# Substitutions in a minibinder against thioredoxin 1

The target is thioredoxin 1 from Desulfocapsaceae: MEEKITLLNRESFGEFVKNNDCLVAFFKSKCPNCKVLLKVMEKCKAGRPEIAMACISSEDEEAVARMLAIGRVPTVLVYKGGEEKTRKSGVMKPAELEDLYLRA

The starting design is a 78-residue minibinder: GGEVLYKLRLLLRLVRRFHRRGLISEEEFRDAERRVRQMMRILRPAIAGGDEEEIRSTDEIADIQVASLRRRVERSAQ

Here is the predicted structure of the unmutated complex.
Amino acid sequence: MEEKITLLNRESFGEFVKNNDCLVAFFKSKCPNCKVLLKVMEKCKAGRPEIAMACISSEDEEAVARMLAIGRVPTVLVYKGGEEKTRKSGVMKPAELEDLYLRA
Amino acid sequence: GGEVLYKLRLLLRLVRRFHRRGLISEEEFRDAERRVRQMMRILRPAIAGGDEEEIRSTDEIADIQVASLRRRVERSAQ
Repeated sequence: MEEKITLLNRESFGEFVKNNDCLVAFFKSKCPNCKVLLKVMEKCKAGRPEIAMACISSEDEEAVARMLAIGRVPTVLVYKGGEEKTRKSGVMKPAELEDLYLRA
Repeated sequence: GGEVLYKLRLLLRLVRRFHRRGLISEEEFRDAERRVRQMMRILRPAIAGGDEEEIRSTDEIADIQVASLRRRVERSAQ
């Protein structure tokens, strides 16, 4: 089965980002822009299935969101080599998301 | 645990030193200081009152972010 966007929680976040070069999006349930970003991520995943992608709920994992100083949603973070390289808030086009990852 | 809190204290001193020396911008300083303080604010109660898994997972995430932030601040100062 082809990998999809993985839903993370506090227990799985650290292991995931340590073991994968990845994109991680923080989201909330009542958030139209989060739905847009998640669809952009799905499109990018279809074109580049080697990129690991995950999401995590700011509502359900409030402590994680606060520890990472996530102020607004959606916010996507790029992790490479077990380190956060960059982050970006708001929606973006598929090409912009891809560039954010590749250039990090 | 206490090791990550110590790393956070060391990082805060580093960030303040770099700022005093003009090696990072005011915006970079405020962001880094805020992130360190926020990590401490979450980590201390978890260590003091969390169950084993809460402590482990919180400590793991904080350790990742401390290393990430230190690397970024050091790159900015170059």

The site includes the target's helical residues F13, G14, V17, K18 and A63, V64, R66, M67, L68, loop residues R10, E11 and A69, and strand residues Y79, E83 and E84. The binder meets it with its second and third helices. Every structure and effect on binding described here comes from computation, not experiment.

## S to A at position 57

Binder S57, in the third helix, lies against target R10 and hydrogen-bonds to it. Alanine is predicted to impair binding. It touches target R10 and E11 but has no hydroxyl to offer, and binder R56 loses its hydrogen bond to the target's E11 backbone. Disturbance of this polar patch may outweigh new contacts with target M67.

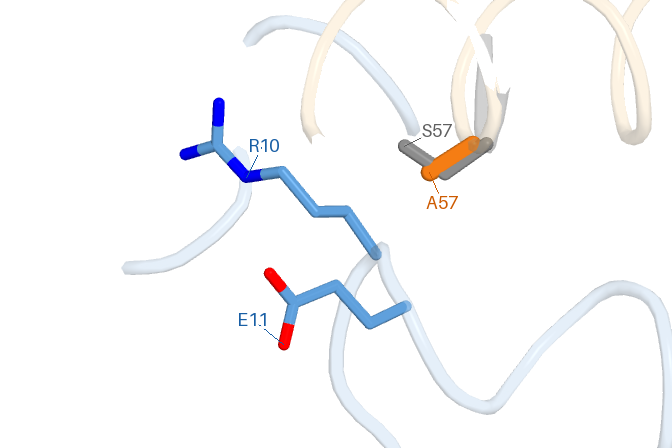
S to A at position 57 near target R10 and E11, with the old side chain gray, the new one orange and target residues blue. The close-ups each come from a single predicted structure, whose polar contacts are dashed; the text follows the consensus of the predictions, so the two can differ.

## S to D at position 57

The same serine beside target R10 now becomes aspartate. Computed binding falls sharply, and the mutant has no reliable docked position. Although aspartate could pair with arginine, target E11 is also close and may repel it.

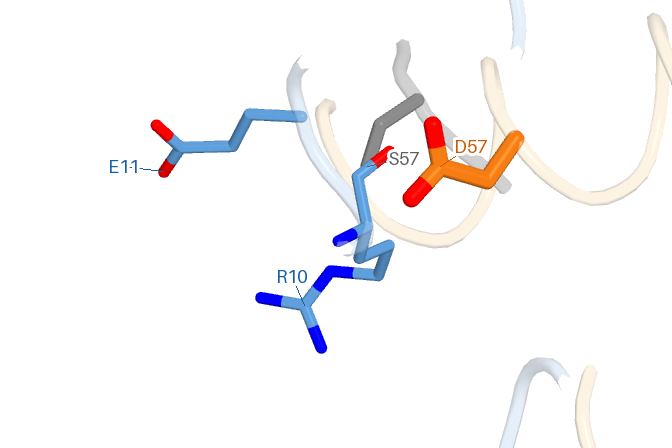
S to D at position 57, overlaid on the earlier pose, with target R10 and E11.

## Y to R at position 6, E to L at 60, I to Q at 64

Binder Y6, in the first helix, has no lasting target contact. In the third helix, E60 touches target G14 and forms a salt bridge with K18, while I64 covers target G14, V17 and K18. The mutant comes out far behind in the prediction, with its placement uncertain. It gives up both a charge pair and a nonpolar contact, but no single substitution can be blamed.

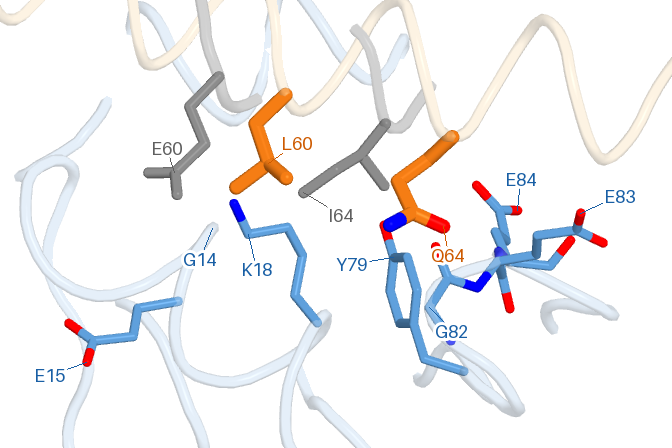
I to Q at 64 and E to L at 60, overlaid on the earlier pose, near target G14, E15 and K18.

## E to H at position 53, E to L at 54, A to F at 62

In the binder's third helix, E53 touches the like-charged target E11, E54 rests against target R10, and A62 grazes target M67. Together the substitutions are predicted to be very damaging, and no convincing complex emerges. Removing an acid beside R10 or adding bulk beside M67 could be responsible.

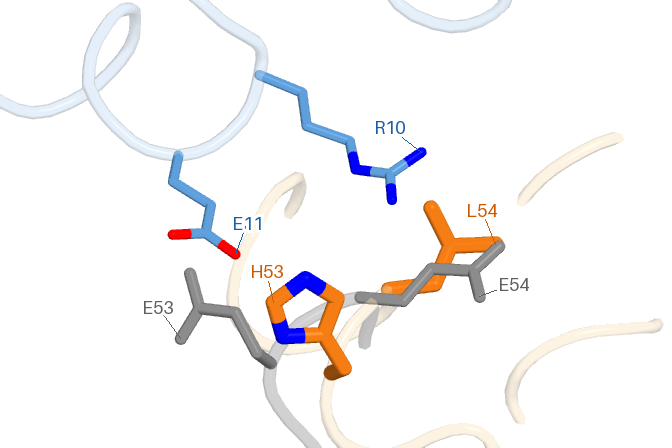
E to H at 53 and E to L at 54, with target R10 and E11.

## R to H at position 35

Binder R35, in the second helix, forms a salt bridge with target E84 but also lies near the positive target R87. Computed binding drops steeply with histidine, which leaves the docking unresolved. A short, rigid ring may fit poorly where a flexible polar chain sat.

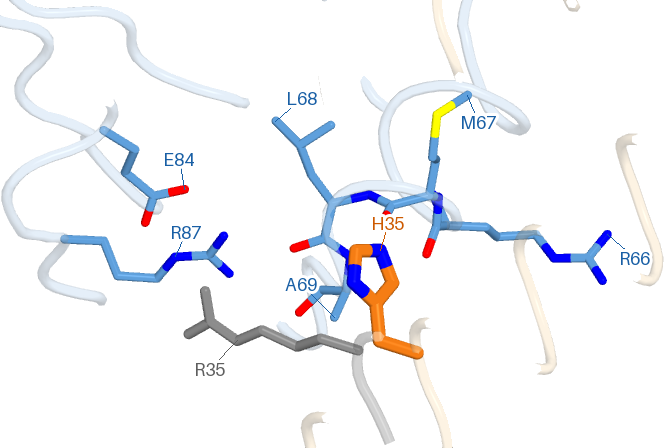
R to H at position 35, overlaid on the earlier pose, near target A69, E84 and R87.

## R to Y at position 71

Binder R71, late in the third helix, lies against target E83. Tyrosine is predicted to impair binding severely, and the model cannot place the mutant with confidence. A neutral aromatic ring plausibly suits this acidic neighbor less well than a positive side chain.

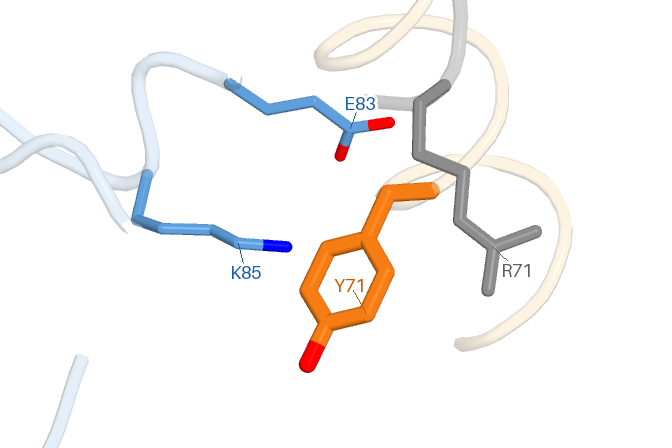
R to Y at position 71, overlaid on the earlier pose, with target E83 and K85.

## R to K at position 56

Binder R56, in the third helix, hydrogen-bonds to the backbone of target E11. The lysine mutant comes out behind in the prediction. It keeps the charge but makes no steady target contact, and the bond from binder S57 to target R10 also disappears. Arginine's reach and multiple hydrogen-bond donors probably matter more here than charge alone.

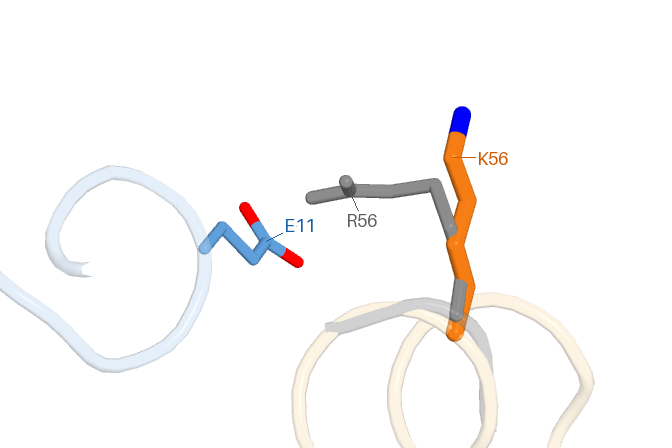
R to K at position 56, with target E11.

## I to F at position 61

Binder I61, midway along the third helix, nestles against target F13, V64 and M67. With phenylalanine, computed binding goes far down and no dependable pose remains. Both side chains are hydrophobic, so the likely problem is a ring too large for the space.

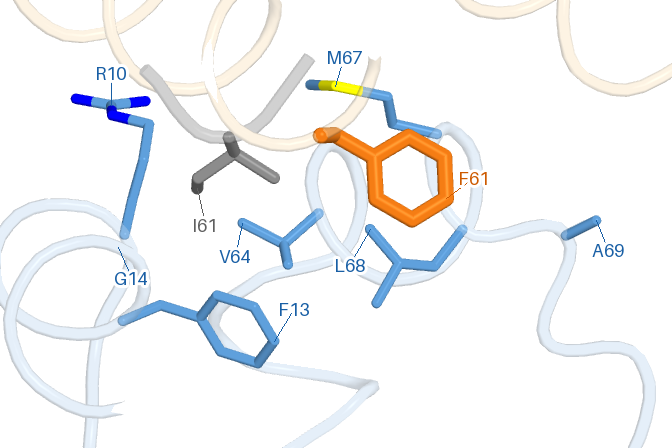
I to F at position 61, overlaid on the earlier pose, among target residues including F13, V64 and M67.

## I to F at position 42, I to L at 61, I to V at 64

Binder I42, in the second helix, contacts target A63, R66 and M67. I61 meets the target's F13 cluster, and I64 covers target G14, V17 and K18. This combination is predicted to be highly damaging and yields no trustworthy arrangement. All three positions stay nonpolar, which suggests that shape matters, though their effects cannot be separated.

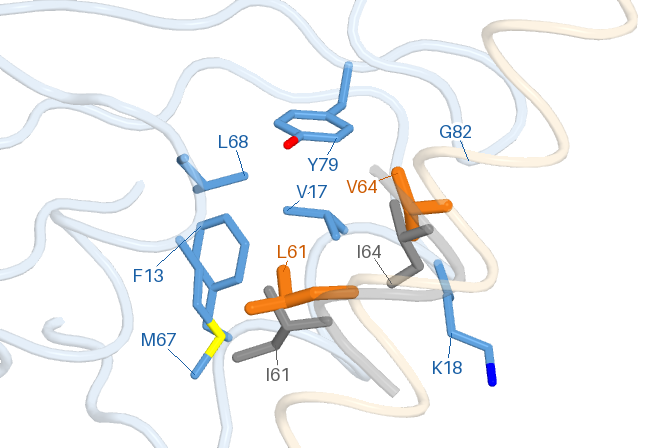
I to L at 61 and I to V at 64, near target F13, V17, K18 and M67.

## R to V at position 75

Binder R75, near the end of the third helix, sits close to the like-charged target K85. Valine leaves computed binding about the same, and the substitution is not kept. It has no steady target contact, and binder R71 now approaches K85, so one repulsion may simply replace another.

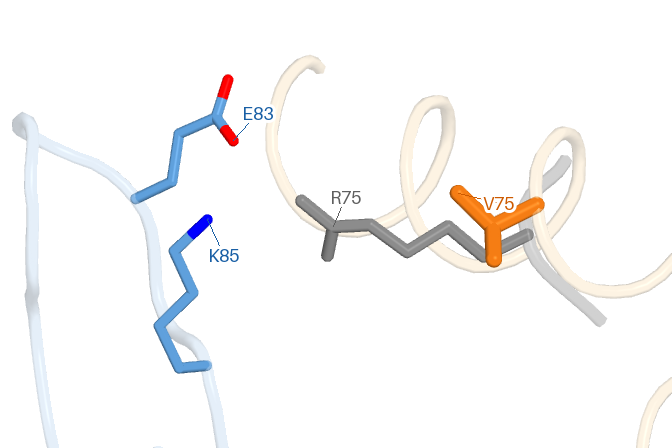
R to V at position 75, with target E83 and K85.

## P to K at position 45

Binder P45 lies in the second helix without a persistent target contact. Lysine is predicted to improve binding, and this mutant becomes the best design so far.

The lysine makes no steady contact either. Binder R35 now touches target A69, while hydrogen bonds from binder Q38 to target R66 and from binder S57 to target R10 are lost. These contacts do not explain the gain. Proline lacks the backbone NH that a helix uses for hydrogen bonding, so replacing it may favor a more regular helix.

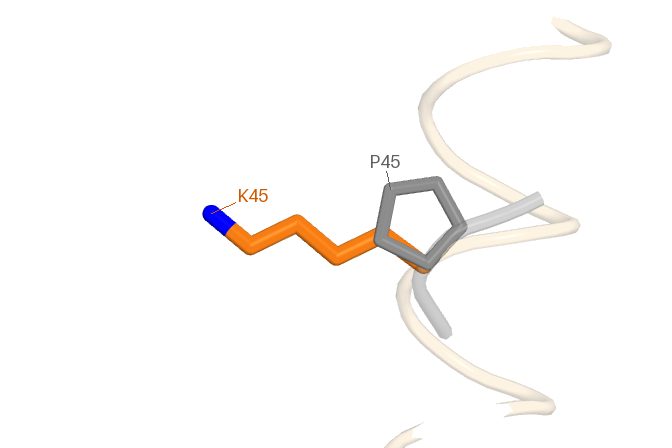
P to K at position 45, with no target residue close enough to draw.

## R to W at position 35, E to G at 54, Q to F at 65

In the design carrying K45, R35 touches target A69 near R87, and E54 only brushes target R10. Binder Q65, in the third helix, contacts target L68 and hydrogen-bonds to Y79 and E84. The prediction puts this mutant far behind, without a credible docking. Two large rings replace polar chains, and glycine tends to weaken helices; any of these could contribute.

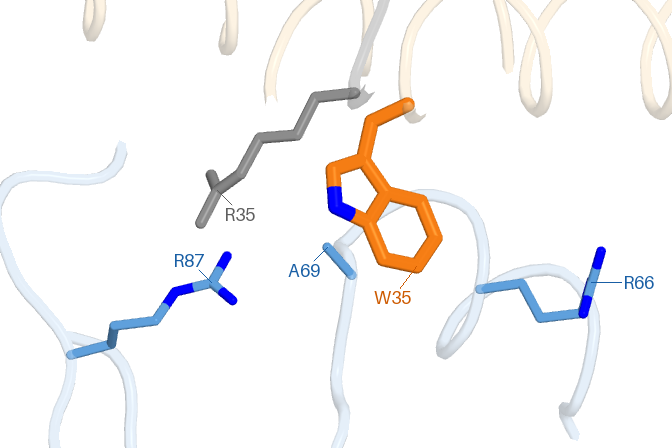
R to W at position 35, overlaid on the earlier pose, with target R66, A69 and R87.

## R to K at position 35, S to L at 57, Q to E at 65

Binder R35 borders target A69, S57 touches target R10, and Q65 bonds to target Y79 and E84. Computed binding goes down heavily, and the mutant's position is uncertain. Glutamate would put a negative charge beside E84, and leucine may crowd R10, but neither effect is isolated.

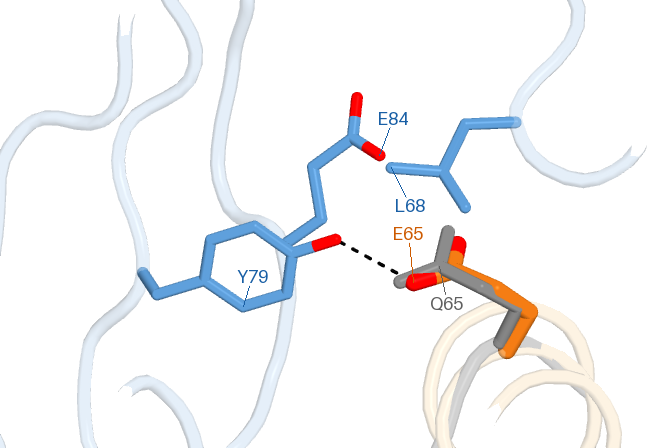
Q to E at position 65, with target L68, Y79 and E84.

## R to F at position 34, E to M at 60, I to V at 61

Binder R34, in the second helix, skims target A69. E60 pairs with target K18, and I61 contacts target F13, V64 and M67. The substitutions are predicted to impair binding greatly.

F34 still only skims A69. M60 touches target G14 and E15 but cannot form the salt bridge, and the smaller V61 no longer reaches target V64. Poorer hydrophobic filling and the missing polar partner are both plausible causes.

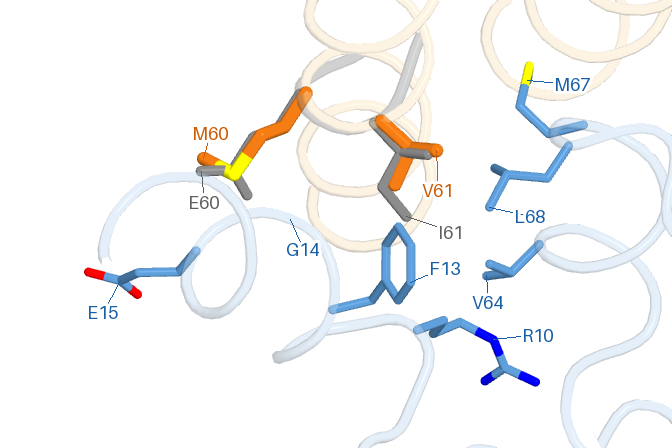
I to V at 61 and E to M at 60, near target F13, G14, E15, V64 and M67.

## R to Q at position 35, R to E at 41, I to Q at 64

In the binder's second helix, R35 touches target A69 near R87, and R41 lies near target R66, making two pairs of like charges. Binder I64 covers target G14, V17 and K18. The mutant comes out ahead in the prediction, and all three substitutions join K45 in the best design so far.

Q35 keeps the A69 contact and hydrogen-bonds to the backbone of target M67. Q64 bonds to the backbone of target G14, which is accessible because glycine has no side chain. E41 makes no steady contact. Less repulsion and the new backbone bonds may outweigh the loss of binder Q65's bonds to target Y79 and E84. The credit belongs to the set, especially since Q64 also appeared in an earlier mutant that fell far behind.

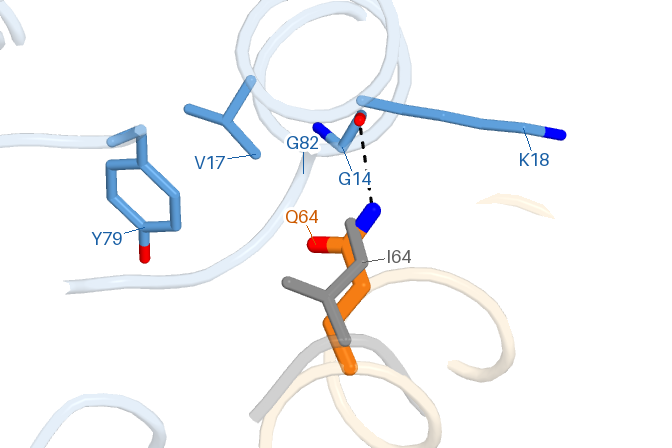
I to Q at position 64, near target G14, V17 and K18.

## L to V at position 69

Binder L69, in the third helix, has no stable contact with the target. Valine is predicted to be very damaging, leaving no well-defined complex. Interface contacts offer no explanation. Valine is smaller and less favorable in helices, so it may disturb the binder's own fold.

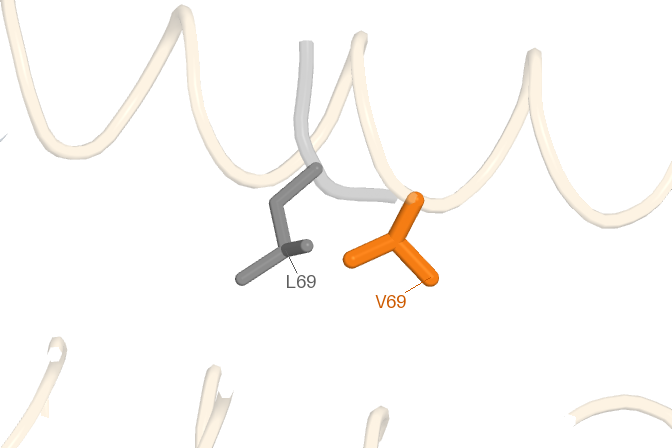
L to V at position 69, overlaid on the earlier pose, with no target residue close enough to draw.

## S to T at position 25, M to S at 39, E to L at 60

Binder S25 sits in a loop without steady target contact, and M39, in the second helix, rests on target M67. E60 now touches target G14 and hydrogen-bonds to the E15 backbone. Computed binding declines sharply, with no reliable placement. Serine would cover less of M67, and leucine's side chain cannot hydrogen-bond, but their shares are unknown.

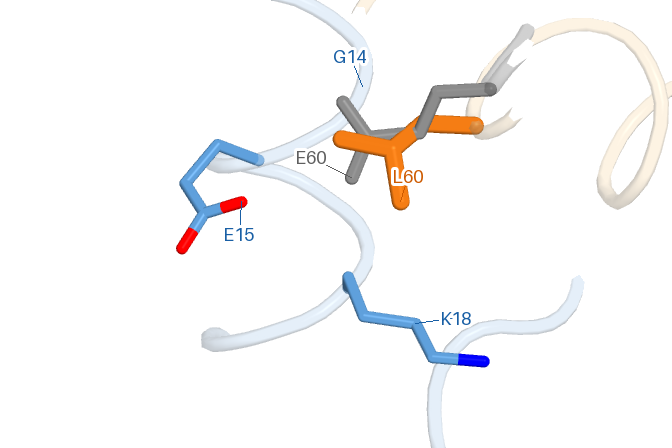
E to L at position 60, with target G14, E15 and K18.

## The final design and what the target favors

The best design overall carries R to Q at 35, R to E at 41, P to K at 45 and I to Q at 64: GGEVLYKLRLLLRLVRRFHRRGLISEEEFRDAERQVRQMMEILRKAIAGGDEEEIRSTDEIADQQVASLRRRVERSAQ

It is predicted to bind better than the starting design, and its interface is modelled with confidence.

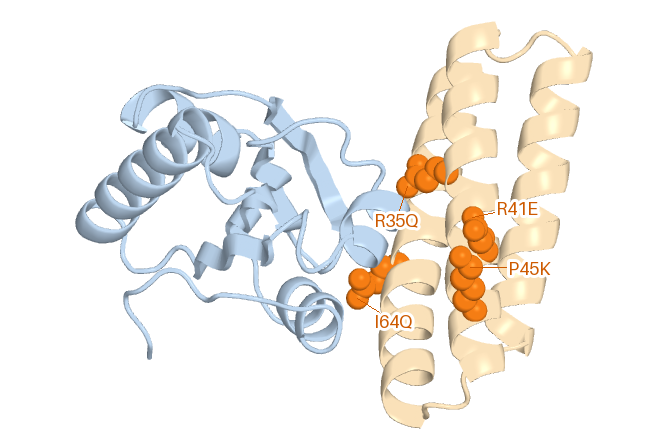
The final complex, with the target pale blue, the binder pale orange and side chains that differ from the start as orange spheres.

The predictions favor a closely fitted hydrophobic center, with binder I61 against target F13, V64 and M67, and binder M39 and I42 also covering M67. Isoleucine fares much better than phenylalanine at 61; evidence on the other two positions comes only from combined substitutions.

Around this center, they favor polar side chains that reach the target's backbone: binder Q35 to M67, R56 to E11, E60 to E15 and Q64 to G14. Binder E54 and R71 form salt bridges with target R10 and E83, respectively. Serine is preferred to alanine or aspartate at 57, and binder Q65 rests on target L68.

Within the binder, the predictions favor lysine over proline at 45 and leucine over valine at 69. They argue against rings at 35, 61 and 71, lysine at 56 and, less directly, nonpolar residues at 60 and positive charges facing target R66 and R87.